User: The target is a bacterial TlpA family protein disulfide reductase.

Target sequence: MKFLKLSLLLLCLYACKEEAGDAAQSDDLEVYDFNGLEPLLNQNDDKTYVVNFWATWCAPCIKELPYFEQLNRDYKEKNVEVLLVSLDFPRQYDKKLKPYIKDKNLQSRVVALNDPDMNTWIPKVNEDWTGAIPATIIYNSSGRKFYEKSFTYEELVNELRTFIEN

Starting minibinder sequence: QDPLAGDKPAIRFLEAMVKELVGIEGEKAKRETEEFLAKLAKVESPEERQRLILEYKEEIADRISAQQ

All structures, and all effects of mutations on binding, are computed rather than measured.

What does P9L+A10F do?

Model: In binder helix 1, Pro9 rests against target Asn119, Ile122 and Pro123, while the backbone of binder Ala10 hydrogen-bonds to that asparagine. The modelled interaction gets much weaker. The binder shifts, both new side chains only graze the target, and contacts elsewhere with target Trp57, Pro116 and Thr130 are lost. The added bulk probably prevents a close fit, though either mutation could be responsible.

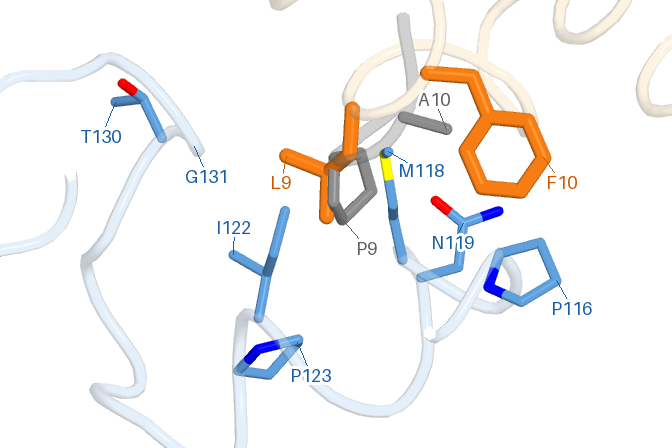
P9L+A10F near target Met118, Asn119 and Ile122, with old side chains gray, new ones orange and target residues blue. Each close-up shows one of several predicted models, with close polar atoms joined by dashes; the text counts only contacts that most of the models share.

User: What about D7H?

Model: Asp7, in the binder's opening loop, hydrogen-bonds to target Asn119. The mutation is predicted to be harmless, with no gain, and is not kept. Histidine makes the same bond, suggesting that it needs no negative charge.

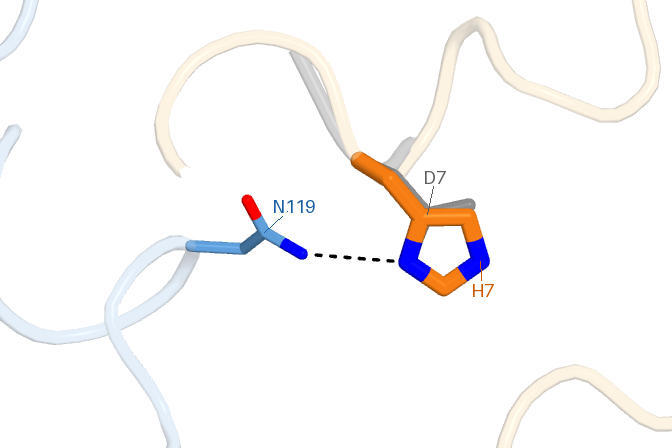
D7H beside target Asn119.

User: How does F13K fare?

Model: Phe13 in binder helix 1 lies against target Trp57, Leu87 and Met118. Lysine is predicted to diminish binding greatly, and the binder can no longer be placed reliably. The likely problem is the cost of burying a charge in this hydrophobic patch.

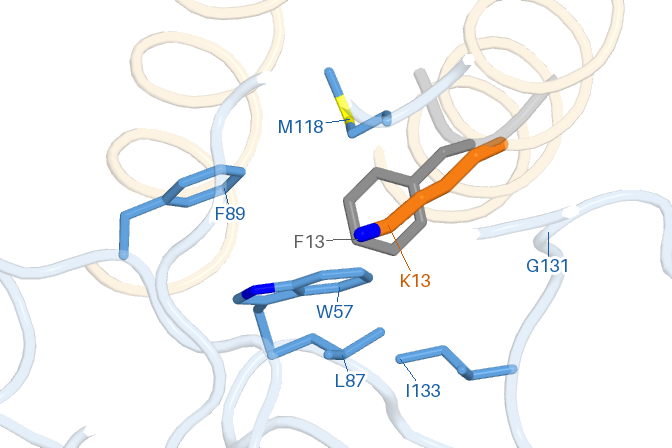
F13K among target Trp57, Leu87, Phe89 and Met118.

User: And K57Q?

Model: Lys57 in binder helix 3 touches target Phe89. The modelled interaction gets much stronger, and this becomes the working design. Glutamine keeps that contact and reaches target Met118. The backbone of binder Ala61 gains a hydrogen bond to target Gln92, while binder Gln50 loses one to target Pro116. A neutral side chain plausibly suits this nonpolar surface better than a charged one.

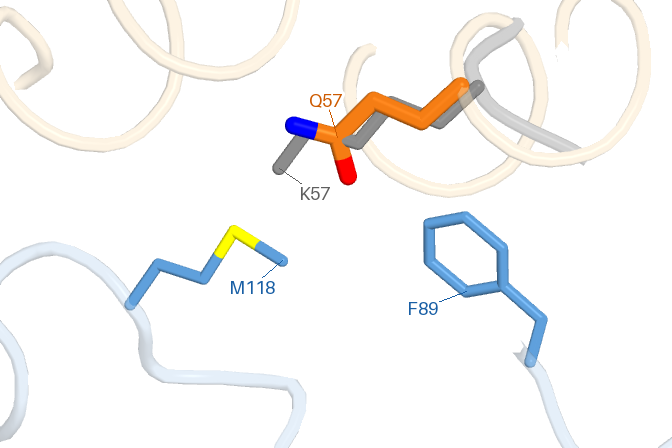
K57Q beside target Phe89 and Met118.

User: With that in place, what does D62E do?

Model: Asp62 in binder helix 3 forms a salt bridge with target Arg91. Predicted binding is about the same, so aspartate stays. The longer glutamate pairs with target Lys95 instead, and binder Glu58 loses its backbone hydrogen bond to target Arg91. The exchange of partners seems roughly even.

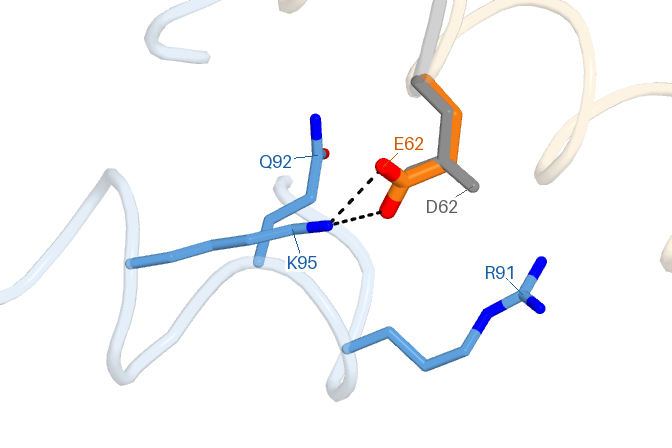
D62E near target Arg91, Gln92 and Lys95.

User: What happens with E20L+I64L?

Model: Glu20 in binder helix 1 touches target Trp57 and Cys58, and Ile64 in binder helix 3 meets the same tryptophan. The pair is predicted to boost binding and joins the working design. Both leucines contact target Trp57, and binder Leu20 also reaches target Pro60. Binder Phe13 adds contacts with target Ile122 and Gly131, though helix 3 loses hydrogen bonds to target Gln92 and Lys96. A more hydrophobic cover for the tryptophan may explain the gain, but neither mutation can be credited alone.

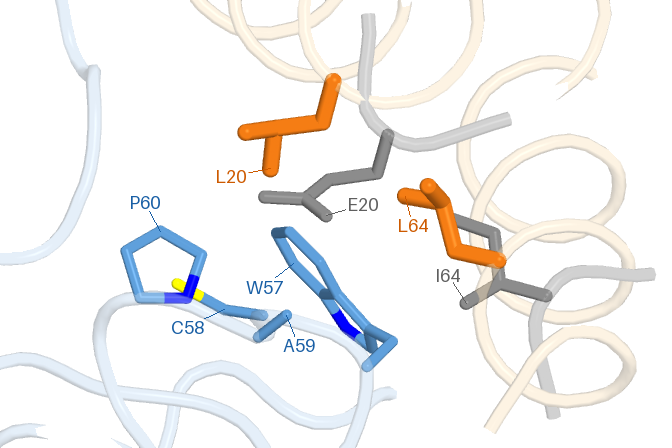
E20L+I64L around target Trp57, Cys58 and Pro60.

User: What is the effect of E15L?

Model: Glu15 in binder helix 1 has no persistent contact with the target. The modelled interaction holds steady, and the mutation is left out. Leucine finds no partner either, presumably because the position lies outside the interface.

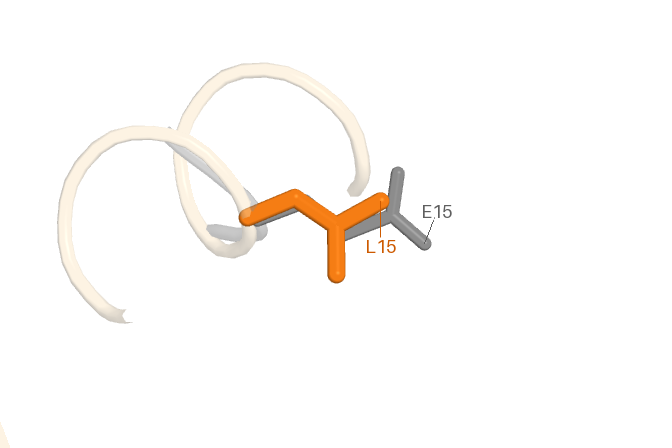
E15L, with no target residue close enough to draw.

User: How about Q50N+Q57W?

Model: Both sit in binder helix 3, where Gln50 touches target Pro116 and Gln57 meets target Phe89 and Met118. The combination is predicted to be very harmful. The asparagine hydrogen-bonds to the backbone of target Pro116, and the tryptophan keeps glutamine's partners. However, binder Met17 and Leu54 lose target Phe89, and binder Gly6 loses its bond to target Asn119. The large ring may displace its neighbours, although its effect is not isolated.

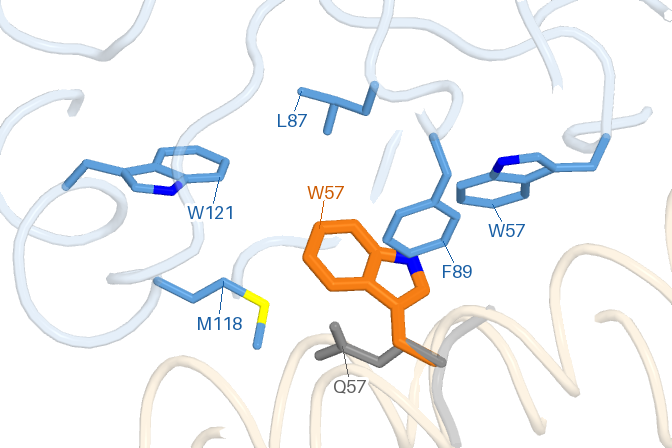
Q57W among target Trp57, Phe89, Met118 and Trp121.

User: What does D62E do now that the working design carries E20L+I64L?

Model: Binder Asp62 still pairs with target Arg91. Again predicted binding hardly moves, and aspartate stays. Glutamate switches to target Lys95 as before, with the same loss of the backbone bond from binder Glu58, so either acid appears to serve.

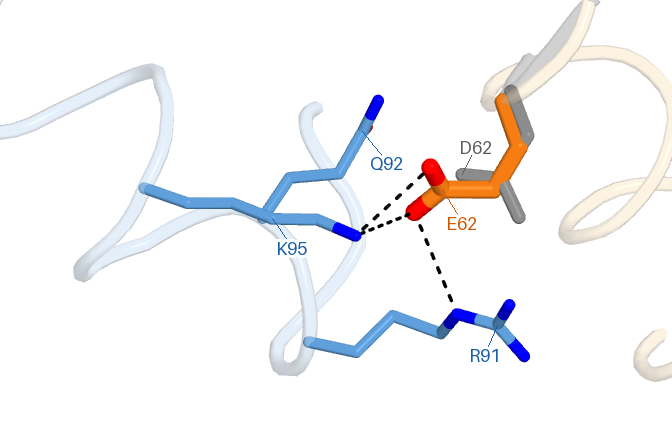
D62E with target Arg91, Gln92 and Lys95.

User: And A16E?

Model: Ala16 in binder helix 1 sits against target Ala132. The mutation is predicted to be harmless but no help, and is not adopted. Glutamate keeps the contact without adding a polar bond, perhaps leaving its charged tip in water.

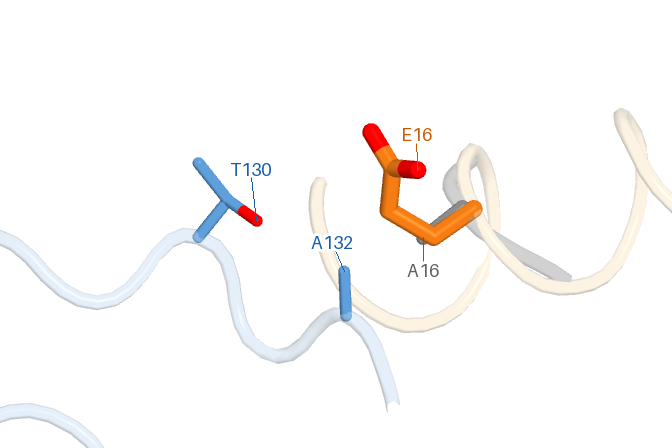
A16E near target Thr130 and Ala132.

User: What comes of A10L+M17Y?

Model: In binder helix 1, Ala10 bonds through its backbone to target Asn119, and Met17 lies against target Trp57 and Phe89. Predicted binding falls sharply. The leucine adds contact with target Met118 and Asn119, and the tyrosine keeps methionine's partners. Yet binder Phe13, Leu54 and Gln57 lose target Trp57, Phe89 and Met118, respectively. One or both larger side chains may disturb the surrounding fit, despite new contacts around target Pro116.

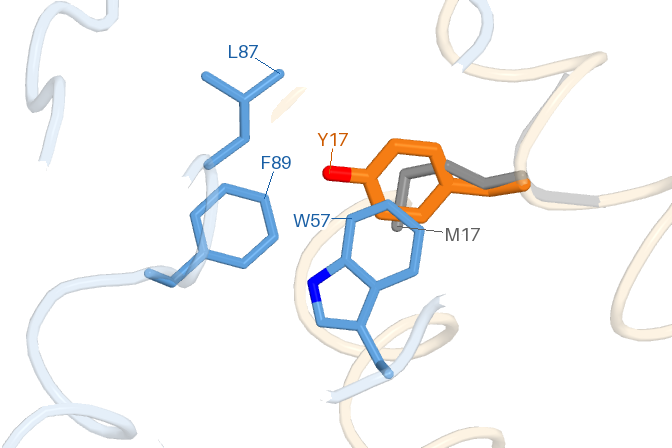
M17Y beside target Trp57, Leu87 and Phe89.

User: How does the design with L20S+E58Q do?

Model: Binder Leu20 covers target Trp57 and Pro60. Glu58, in binder helix 3, leans on target Phe89 and Arg91, holding the arginine with a salt bridge and a backbone hydrogen bond. The modelled interaction gets weaker. Serine bonds to the backbone of target Trp57 but gives up Pro60, while glutamine replaces the salt bridge with a hydrogen bond. Reduced hydrophobic cover is a plausible cause, though the lost charge could contribute.

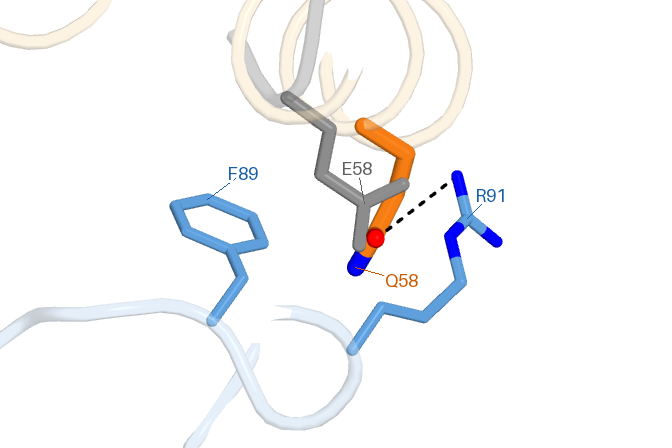
E58Q beside target Phe89 and Arg91.

User: What about Q57A+E58K?

Model: Binder Gln57 touches target Phe89 and Met118, and binder Glu58 has its salt bridge to target Arg91. Binding is predicted to stay about level, so the working design is unchanged. Alanine retains only target Phe89. Lysine loses the salt bridge but still lies along target Phe89 and Arg91 and keeps the backbone bond, while binder Phe13 gains a backbone bond to target Thr130. Unless the changes offset each other, neither the salt bridge nor glutamine's longer reach seems essential.

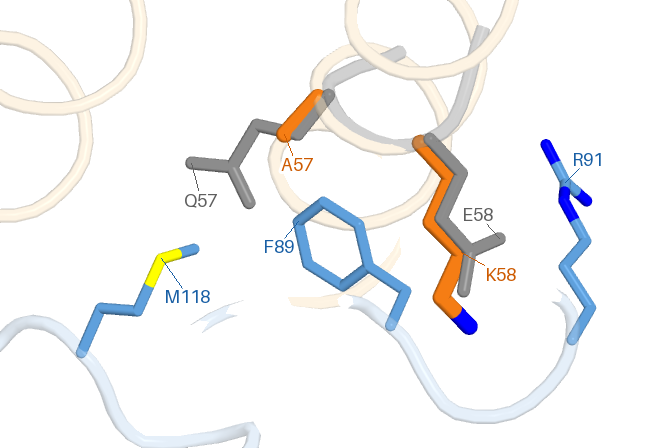
Q57A+E58K near target Phe89, Arg91 and Met118.

User: And K8L+E59D?

Model: Lys8 in binder helix 1 only brushes target Asn119, as Glu59 in binder helix 3 does target Arg91. The pair is predicted to be neutral and is not kept. The replacements remain just as marginal, which probably explains why they matter so little.

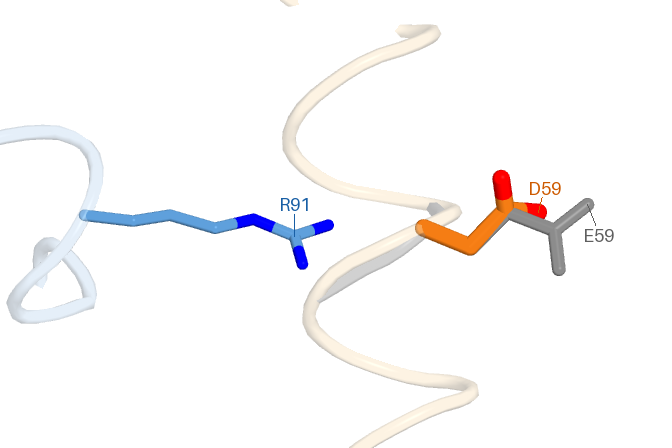
E59D near target Arg91.

User: What does A38K do?

Model: Ala38 in binder helix 2 makes no lasting target contact. The modelled interaction is essentially unchanged, and the working design stays as it is. Lysine does not engage the target either, apparently being too far away.

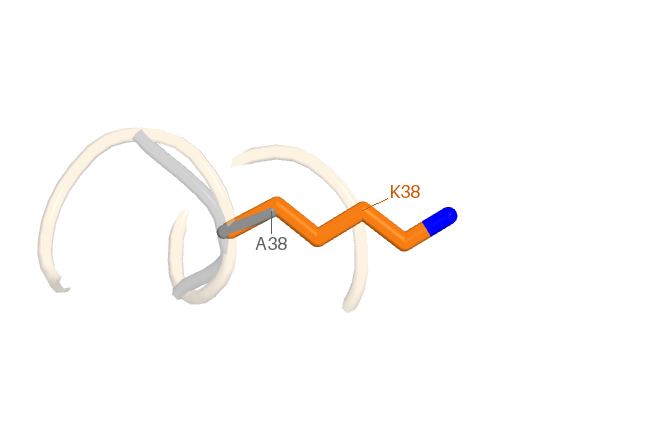
A38K, with no target residue near enough to show.

User: How does A10N+F13Y+E58V turn out?

Model: Binder Ala10 bonds to target Asn119, binder Phe13 nestles among target Trp57, Leu87, Met118, Ile122 and Gly131, and binder Glu58 engages target Phe89 and Arg91. Together the mutations are predicted to diminish binding severely. Asparagine adds hydrogen bonds to target Met118 and Asn119, but binder Asp7 loses its own to the latter. Tyrosine loses target Ile122, and valine lacks both the salt bridge and the backbone bond to target Arg91. Crowding, a buried hydroxyl or valine's poor fit in a helix could each contribute.

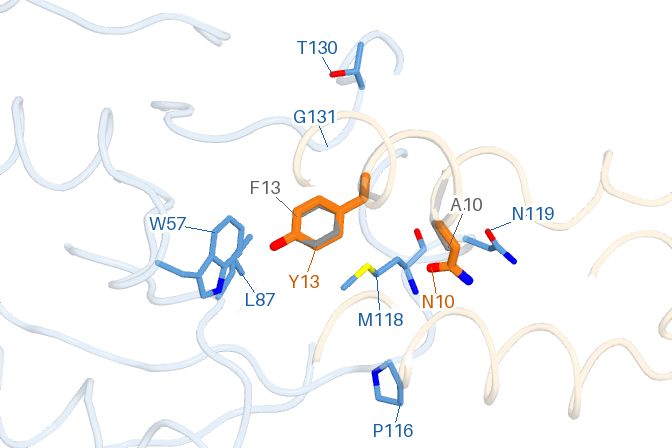
A10N+F13Y among target Trp57, Leu87, Met118 and Asn119.

User: What happens with D7E+E58L?

Model: Binder Asp7 hydrogen-bonds to target Asn119, while binder Glu58 contacts target Phe89 and Arg91. This pair is predicted to be harmful. The new glutamate merely skims the asparagine, and leucine keeps the phenylalanine but loses the arginine entirely. Binder Gln68 also loses a bond to the backbone of target Thr56. Giving up polar contacts in several places at once is the likely cost.

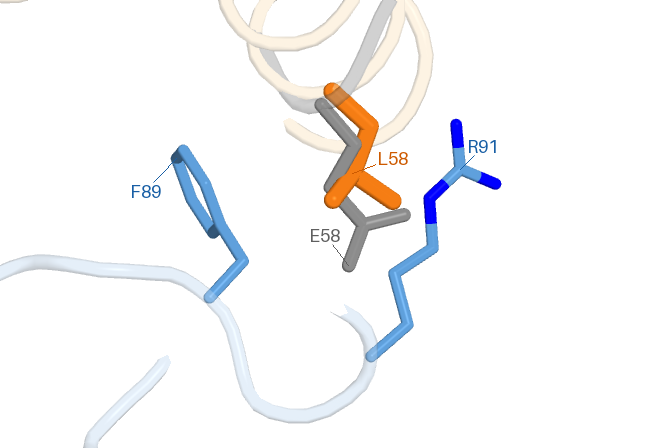
E58L beside target Phe89 and Arg91.

User: And F13S+I24P+A38K?

Model: Binder Phe13 occupies the patch around target Trp57, Leu87 and Met118, whereas Ile24 and Ala38 in binder helix 2 have no regular target partners. The modelled interaction gets stronger, and all three mutations enter the working design. Serine gives up the ring's contacts, but its backbone hydrogen-bonds to that of target Thr130. Binder Pro24 and Lys38 stay off the interface, and binder Gln68 gains contact with target Ala59.

A small residue may let helix 1 settle against the target loop, or proline may adjust the binder's fold. A38K alone is predicted to be neutral, which points toward the other two, but the contacts do not fully explain the gain.

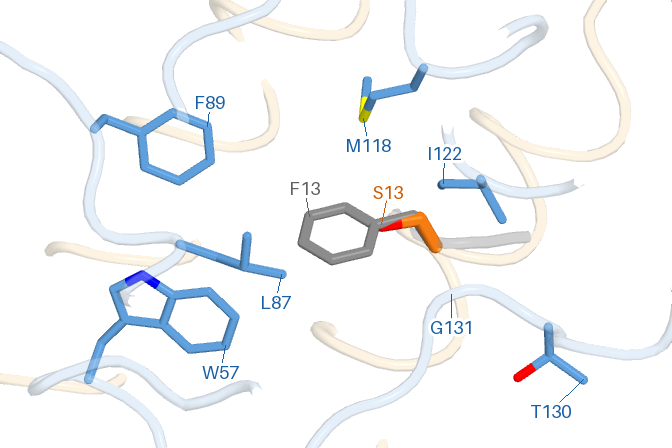
F13S among target Trp57, Met118, Thr130 and Gly131.

User: What does A10N+E58K+D62E do on that background?

Model: Binder Ala10 now touches target Met118 as well as bonding to Asn119, and binder Glu58 and Asp62 both form salt bridges with target Arg91. The modelled interaction becomes far weaker, and the mutations are dropped. The binder docks differently, with its Asn10 at target Thr130, Gly131 and Ala132, its Lys58 paired with target Asp117, and its Glu62 against target Pro116. Since E58K and D62E are tolerated in other designs, A10N is a reasonable suspect, but changing both of the arginine's partners together may also matter.

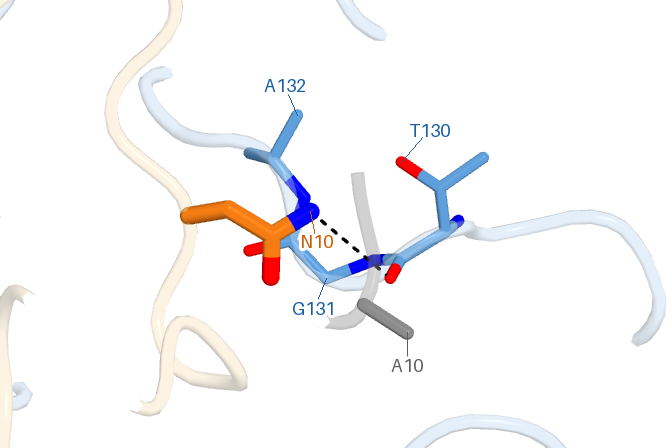
A10N near target Thr130, Gly131 and Ala132, with the old binder laid onto the new pose.

User: Which design is best overall?

Model: It is the one carrying F13S+E20L+I24P+A38K+K57Q+I64L. It is predicted to bind much more strongly than the starting minibinder, and its interface is modelled with confidence.

Final sequence: QDPLAGDKPAIRSLEAMVKLLVGPEGEKAKRETEEFLKKLAKVESPEERQRLILEYQEEIADRLSAQQ

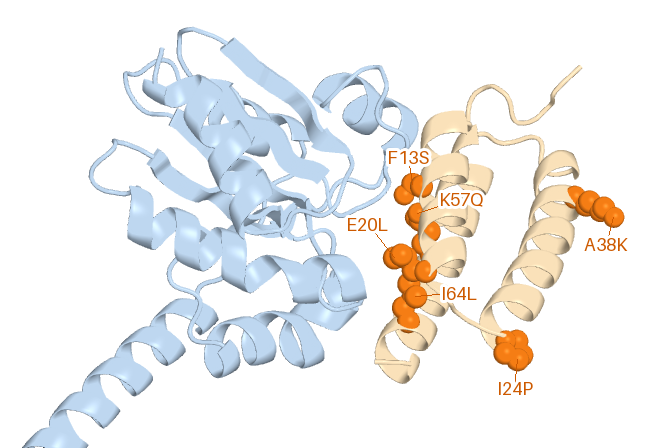
The whole final complex, with the target pale blue, the binder pale orange and side chains that differ from the start as orange spheres.

User: What does this target want from a binder?

Model: The predictions favor uncharged, moderately sized side chains from helices 1 and 3 over target Trp57, Phe89 and Met118. Binder Met17, Leu54, Gln57, Ala61 and Leu64 provide that cover, and binder Leu20 extends it to target Cys58 and Pro60. The clearest single predicted gain comes from glutamine in place of lysine at binder position 57. Binder position 13 accepts phenylalanine or, alongside the helix 2 mutations, a serine whose backbone bonds to target Thr130.

Around this core, they favor keeping binder Pro9 and a small Ala10 close to target Asn119, with a hydrogen-bonding side chain such as aspartate or histidine at binder position 7. Near target Arg91, a long side chain with a polar tip appears to suit binder position 58, and either acid serves at 62.

They argue against lysine at binder positions 13 and 57. With less certainty, because these mutations come in combinations, they also disfavor enlarging binder position 10, aromatic rings at 17 or 57, tyrosine at 13, serine at 20, and valine or leucine at 58. The substitutions tried at the binder's peripheral positions 8, 15, 38 and 59 offer little predicted benefit in themselves.